The target is an EthD domain-containing protein from Skermanella. The site spans a helical stretch, neighbouring strands and nearby loops, and the binder is a nanobody.

Target sequence: MFTLALLLYRKPGTSTQEYQTYWHDVHGPIAAKIPGLKGYVQLHGQPDAEGNLPVDGIAQLTFDSEDAMKAGFGSPEGKAALDDVANFADTSRLVSVPVNPRTIV

Starting nanobody: EVQLVESGGGLVQPGRSLTLSCAASGFSFSENYAGWYRQAPGKQRELVAAILDETISYADSVKGRFTISRDNAKNSIYLQMNSLRPEDTALYYCAALLLYRILMRFYWGQGTQVTVSS

Structure prediction before any mutation:
Amino acid sequence: MFTLALLLYRKPGTSTQEYQTYWHDVHGPIAAKIPGLKGYVQLHGQPDAEGNLPVDGIAQLTFDSEDAMKAGFGSPEGKAALDDVANFADTSRLVSVPVNPRTIV
Amino acid sequence: EVQLVESGGGLVQPGRSLTLSCAASGFSFSENYAGWYRQAPGKQRELVAAILDETISYADSVKGRFTISRDNAKNSIYLQMNSLRPEDTALYYCAALLLYRILMRFYWGQGTQVTVSS
Repeated sequence: MFTLALLLYRKPGTSTQEYQTYWHDVHGPIAAKIPGLKGYVQLHGQPDAEGNLPVDGIAQLTFDSEDAMKAGFGSPEGKAALDDVANFADTSRLVSVPVNPRTIV
Repeated sequence: EVQLVESGGGLVQPGRSLTLSCAASGFSFSENYAGWYRQAPGKQRELVAAILDETISYADSVKGRFTISRDNAKNSIYLQMNSLRPEDTALYYCAALLLYRILMRFYWGQGTQVTVSS
């Protein structure tokens, strides 16, 4: 299994709600079509009482292997998902990291 | 070691044309997601055109006027911009997402200014 975590920041000048709604309702279905995707979890940021939010969201994508991930993103469906990122997220700040999820409970 | 260098921006009158170029080093455009984004003053950076393998996409606002192309021998991408409008005024960025890297992120050039004004 290969899991990728993407750190996401909303587009400047958009509200948290505007960003969260698009990510879930519009981008989510687009990204769900990526071939070979075995898991897809959207972690939506919850602002604190002061409205502070150090990252707007984290996407967890799971594939059978790194090669499966590359094939998925390299597909037409993967390209469509990558194109759509600019519609709701700040692409200048987007970064991903491979992760090893460990469930304790 | 990844570098993207844009060129070809300038000041032009409405209705005229420009060609932007982006040369890459440290990776190959032929195997990676690549494209052009733009950012007008006070606005968000937005996708203009992108290419991955044989699949090309355009923003609705530029369809029929702009054409992205790739020259694998020169490791370069281009944006042919025809029928330019004042609304196309922006800093244009060459971008790539390297599909073969463990740490996937967008790589950006420094940008080339396009100003469309009478």

All structures and effects on binding here are computed by a model rather than measured. Numbering runs sequentially along each chain, without an antibody scheme. Every replacement is made in the nanobody, and each mutant is compared with the template, the best design so far.

Q: What happens if we change Ser57 to Thr in CDR2?

A: Predicted affinity falls. Serine hydrogen-bonds to the target's Lys79 and Asp83, and threonine's extra methyl may crowd that arrangement. The mutant cannot be placed reliably, so its contacts are unknown.

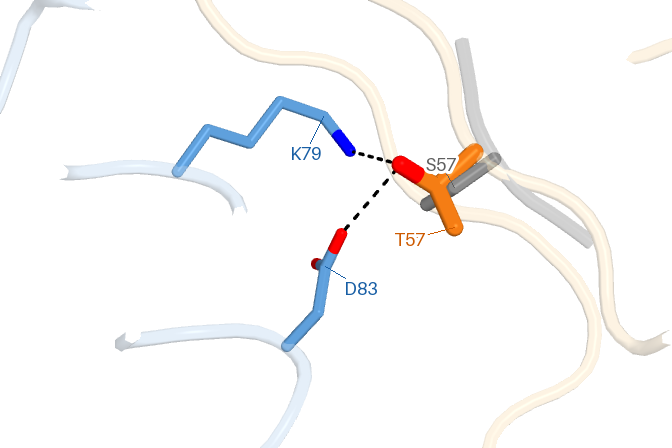
Ser57 to Thr, with the old side chain gray, the new one orange, and target Lys79 and Asp83 blue. Only one of the repeated predictions is pictured each time, with dashes for its possible hydrogen bonds; the text goes by what most predictions agree on, which may be fewer bonds.

Q: What about Tyr33 to Asp in CDR1?

A: Predicted affinity falls sharply. Tyrosine lies against target Lys79, Leu82 and Asp83 and hydrogen-bonds to Asp83. The new pose is uncertain, but aspartate presumably gives up that packing and brings like charges together.

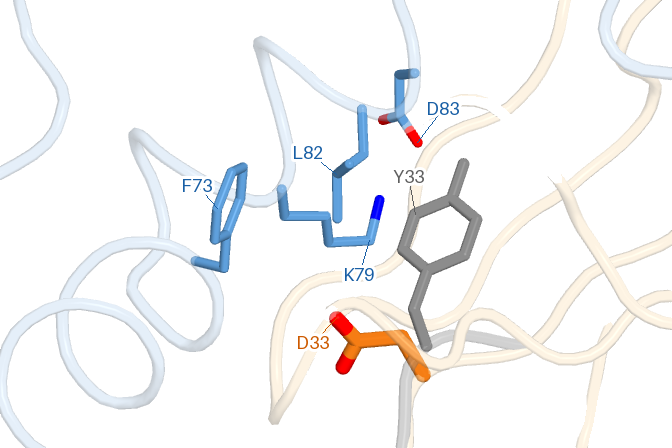
Tyr33 to Asp, overlaid on the earlier pose, with target Lys79, Leu82 and Asp83.

Q: In CDR3, how does Ile102 to Arg fare?

A: It brings a large rise in predicted affinity. Isoleucine rests on target Pro98, whereas the longer, positive arginine forms a salt bridge with target Glu66, a likely source of the gain. This mutant becomes the template.

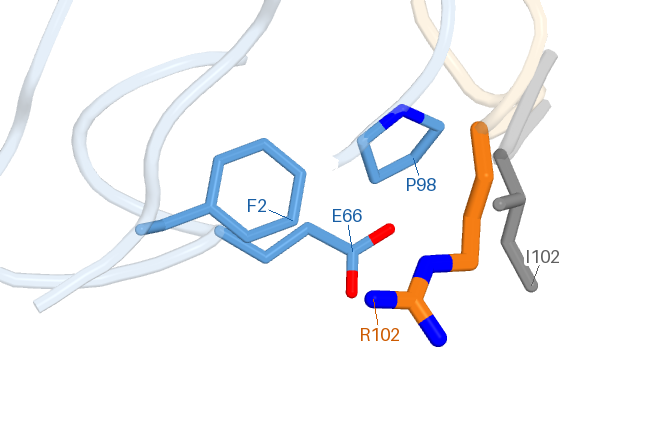
Ile102 to Arg, with target Phe2, Glu66 and Pro98.

Q: And next door, Leu103 to Val?

A: Predicted affinity holds about level, and the template stays. Leucine meets target Val97, while valine only grazes Val95, Ser96 and Pro98. Binder Tyr100 and Met104 also lose touch with target Lys70 and Met69, respectively, at little apparent cost.

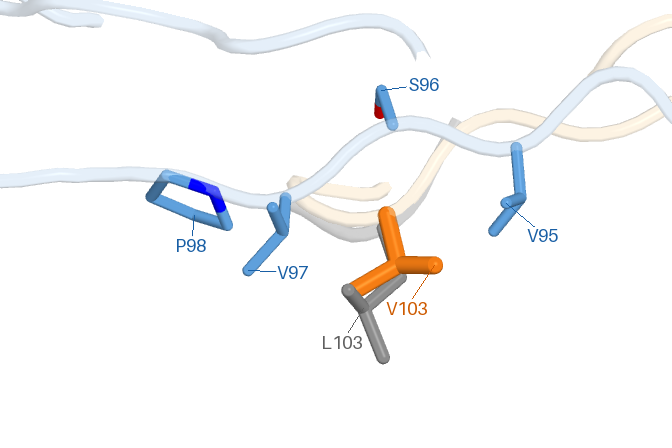
Leu103 to Val, beside target Val95 through Pro98.

Q: What does Arg102 to Ala do?

A: Predicted affinity falls steeply. Alanine cannot bridge to target Glu66 and merely brushes the strand around Pro98. Binder Tyr33, Leu99 and Tyr100 lose packing too, suggesting that arginine helps seat the wider interface.

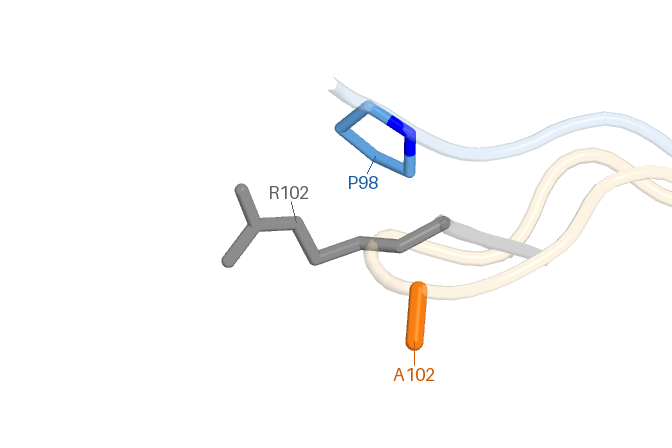
Arg102 to Ala near target Pro98, with the old binder overlaid on the new pose.

Q: And Arg102 to Asn?

A: Again predicted affinity falls a long way. No dependable pose emerges, but polarity alone seems a poor substitute for the reach and charge that arginine offers target Glu66.

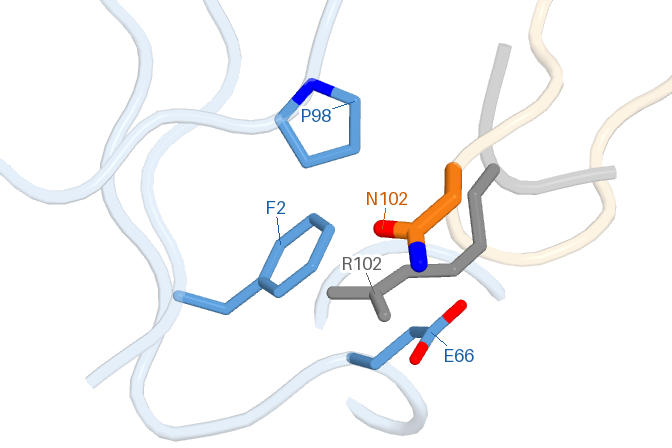
Arg102 to Asn, overlaid on the earlier pose, with target Phe2, Glu66 and Pro98.

Q: What follows from Leu99 to Tyr, also in CDR3?

A: Predicted affinity rises. Leucine leans on target Phe73; tyrosine instead lies along Glu66, Met69 and Lys70 and hydrogen-bonds to Glu66. A ring with a polar tip appears to suit this partly charged helix. This is the new template.

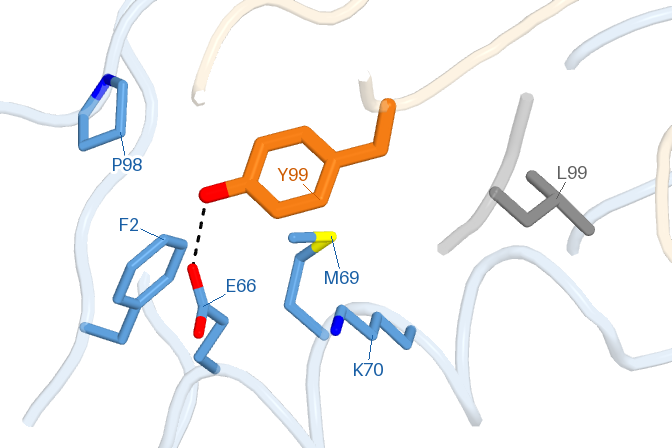
Leu99 to Tyr near target Glu66, Met69 and Lys70, with the old binder overlaid on the new pose.

Q: Further along the loop, what about Met104 to Ile?

A: The fall in predicted affinity is large. Isoleucine keeps target Phe73 but trades Met69 for Leu4. It still hydrogen-bonds to target Ser96, though no longer backbone to backbone, and binder Arg102 leaves target Pro98. Branching near the main chain may disturb the loop's pairing with the strand.

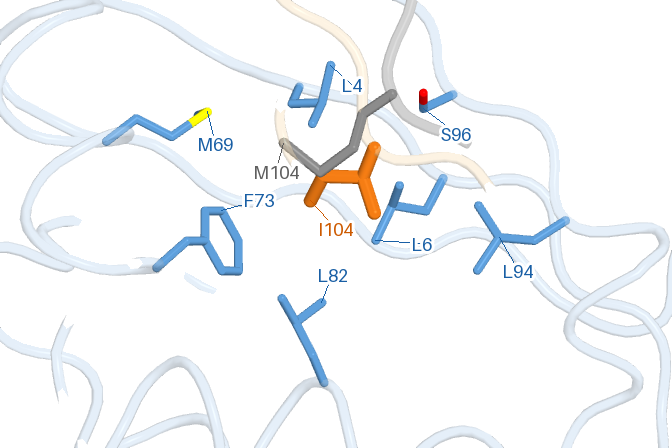
Met104 to Ile, among target Leu4, Met69, Phe73 and Ser96.

Q: Back in CDR2, how does Leu52 to Phe fare?

A: Predicted affinity falls sharply. Leucine touches target Gly74 and Lys79, while phenylalanine touches Lys79 and Leu82. Binder Tyr33 loses its Lys79 packing and Asp83 hydrogen bond, and binder Gln44 its packing with target Lys11. The bulkier ring probably shifts the nanobody, and new contacts from binder Tyr37 to target Thr91 and Ser92 do not compensate.

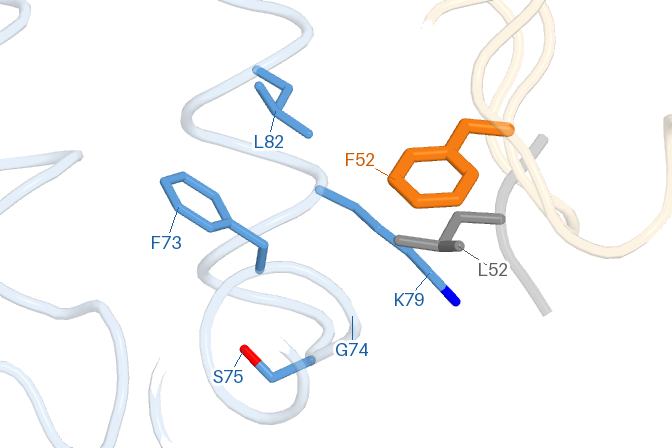
Leu52 to Phe, with target Gly74, Lys79 and Leu82.

Q: Suppose we change Tyr33 to Lys?

A: Predicted affinity falls heavily. Lysine could in principle pair with target Asp83, but no trustworthy pose results. A flexible chain probably cannot reproduce the ring's fit against target Lys79 and Leu82.

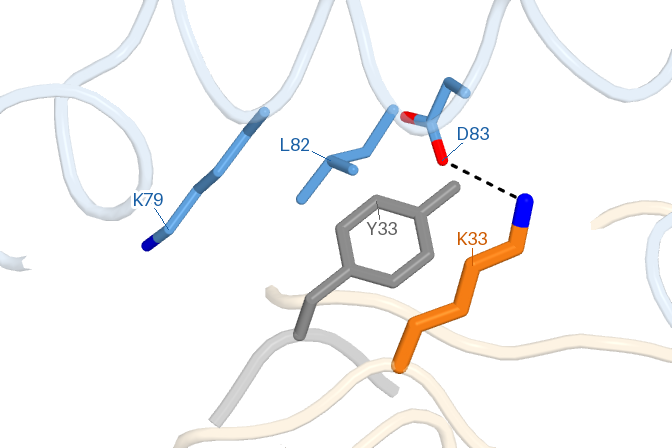
Tyr33 to Lys, with target Lys79, Leu82 and Asp83.

Q: What if Asp53 to Tyr in CDR2 comes with Tyr100 to Ile in CDR3?

A: Together they make predicted affinity rise, and both enter the template. Tyr53 settles against target Gly74, where the lack of a side chain may leave room for a ring; aspartate has no stable contact. Neither residue at binder position 100 steadily touches the target. Without separate mutants, we cannot credit either replacement alone.

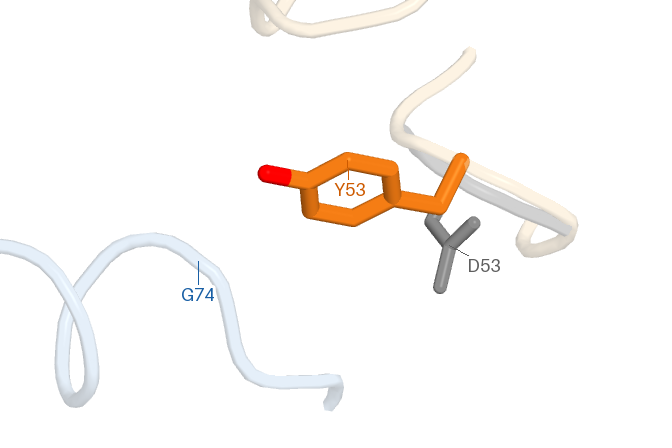
Asp53 to Tyr, beside target Gly74.

Q: What does Leu97 to Gly do in CDR3?

A: It causes a steep fall in predicted affinity. Leucine makes a hydrophobic contact with target Leu82. Glycine removes that side chain and may loosen the loop, though the mutant's placement is uncertain.

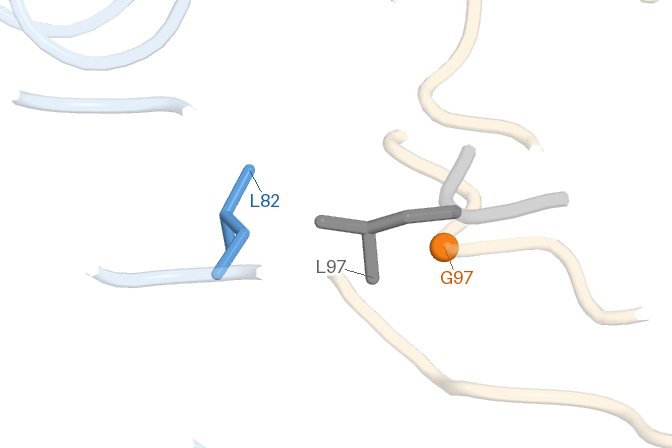
Leu97 to Gly, beside target Leu82.

Q: How does Met104 to Ile fare on the present template?

A: This time predicted affinity hardly moves, and methionine stays. Packing shifts from target Met69 and Phe73 to Leu4 and Ser96; binder Tyr99 gains target Pro98, and binder Arg105 loses target Val95. The backbone-to-backbone bond with Ser96 now survives, which may explain why the same replacement is tolerated here.

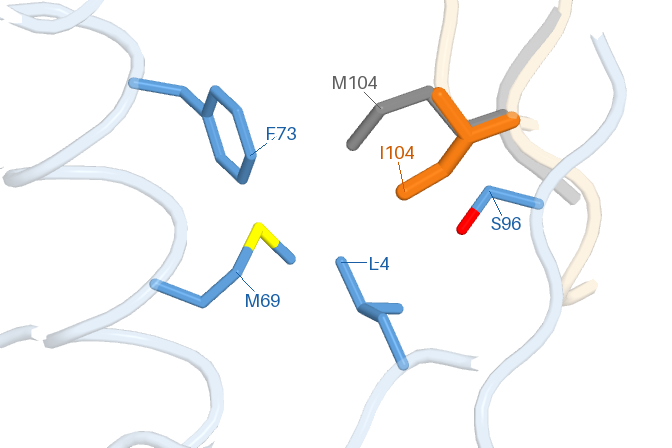
Met104 to Ile, with target Leu4, Met69, Phe73 and Ser96.

Q: What about Thr55 to Asp in CDR2?

A: Predicted affinity is essentially unchanged, so threonine remains. Both residues touch target Lys79, and aspartate adds a salt bridge. The cost of stripping water from the charges may cancel the benefit.

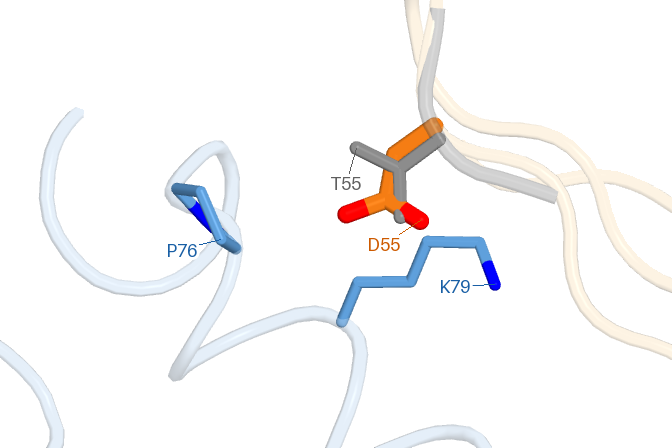
Thr55 to Asp, with target Pro76 and Lys79.

Q: And beside it, Ile56 to Thr?

A: There is little change in predicted affinity. Either side chain only skims target Lys79, so added polarity seems to matter little here.

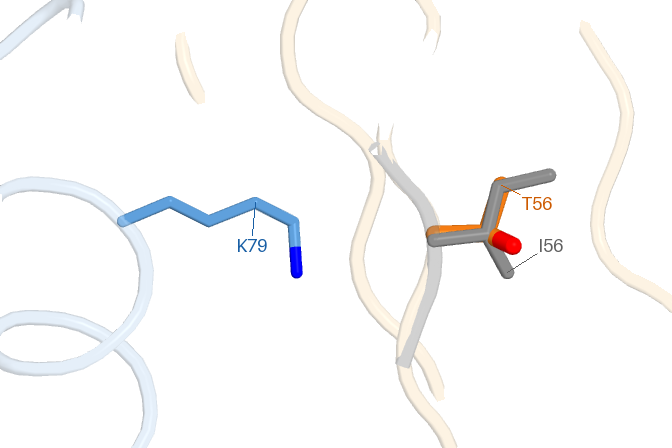
Ile56 to Thr, near target Lys79.

Q: What about Ile56 to Leu?

A: Predicted affinity again holds steady. Leucine, like isoleucine, scarcely reaches target Lys79, consistent with a peripheral position. The template keeps isoleucine.

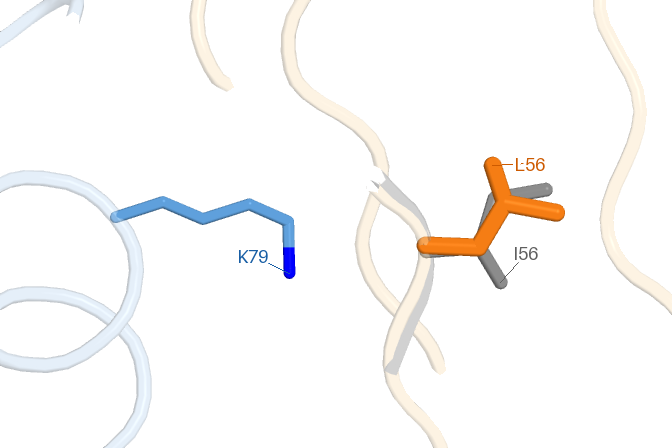
Ile56 to Leu, near target Lys79.

Q: What happens with Tyr33 to Phe?

A: Predicted affinity falls sharply. Tyrosine hydrogen-bonds to both the side chain and backbone of target Asp83. Phenylalanine, lacking only the hydroxyl, keeps no stable target contact, and binder Gln44 loses its hydrogen bond to target Lys11. The hydroxyl appears to help anchor the whole pose.

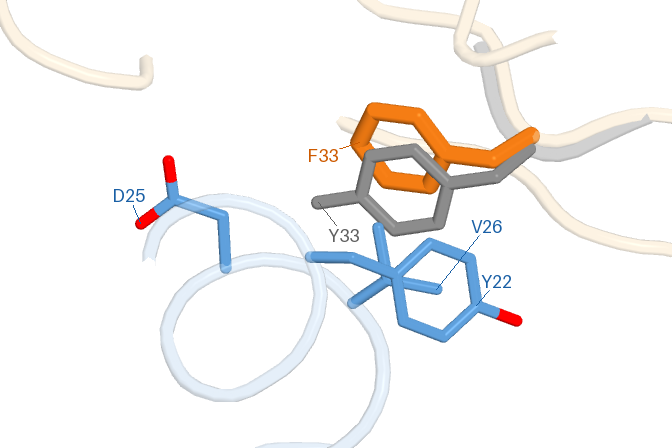
Tyr33 to Phe, with the old binder overlaid on the new pose and target Tyr22, Asp25 and Val26 drawn.

The best design overall carries Asp53 to Tyr, Leu99 to Tyr, Tyr100 to Ile and Ile102 to Arg. Its predicted affinity is far above the start's, and its interface is modelled with confidence.

Final nanobody: EVQLVESGGGLVQPGRSLTLSCAASGFSFSENYAGWYRQAPGKQRELVAAILYETISYADSVKGRFTISRDNAKNSIYLQMNSLRPEDTALYYCAALLYIRRLMRFYWGQGTQVTVSS

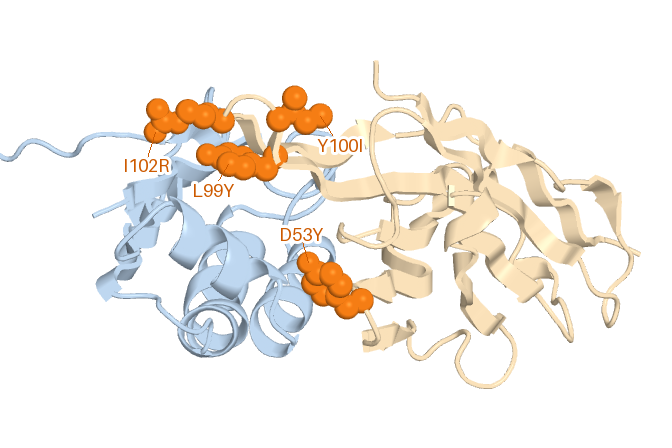
The final complex, with the target pale blue, the binder pale orange and side chains that differ from the start as orange spheres.

So what does this target want? Around its Lys79, Leu82 and Asp83, the predictions favor a binder with Tyr33, hydroxyl included, a small Ser57, and leucines at 52 and 97. Near target Glu66 they favor the polar-tipped ring of Tyr99 and the long, positive Arg102. In the final model that arginine rests on target Pro98 without a steady salt bridge, so charge pairing may be only part of its value. Binder Tyr53 and Ile100 are supported only as a pair. At binder position 104, methionine is the safer choice, apparently because it preserves backbone pairing with target Ser96.

Binder positions 55, 56 and 103 tolerate the replacements tried, without clear predicted gain. The predictions argue against Asp, Lys or Phe at 33, a bulky ring at 52, branching at 57, glycine at 97, and shorter, uncharged side chains at 102.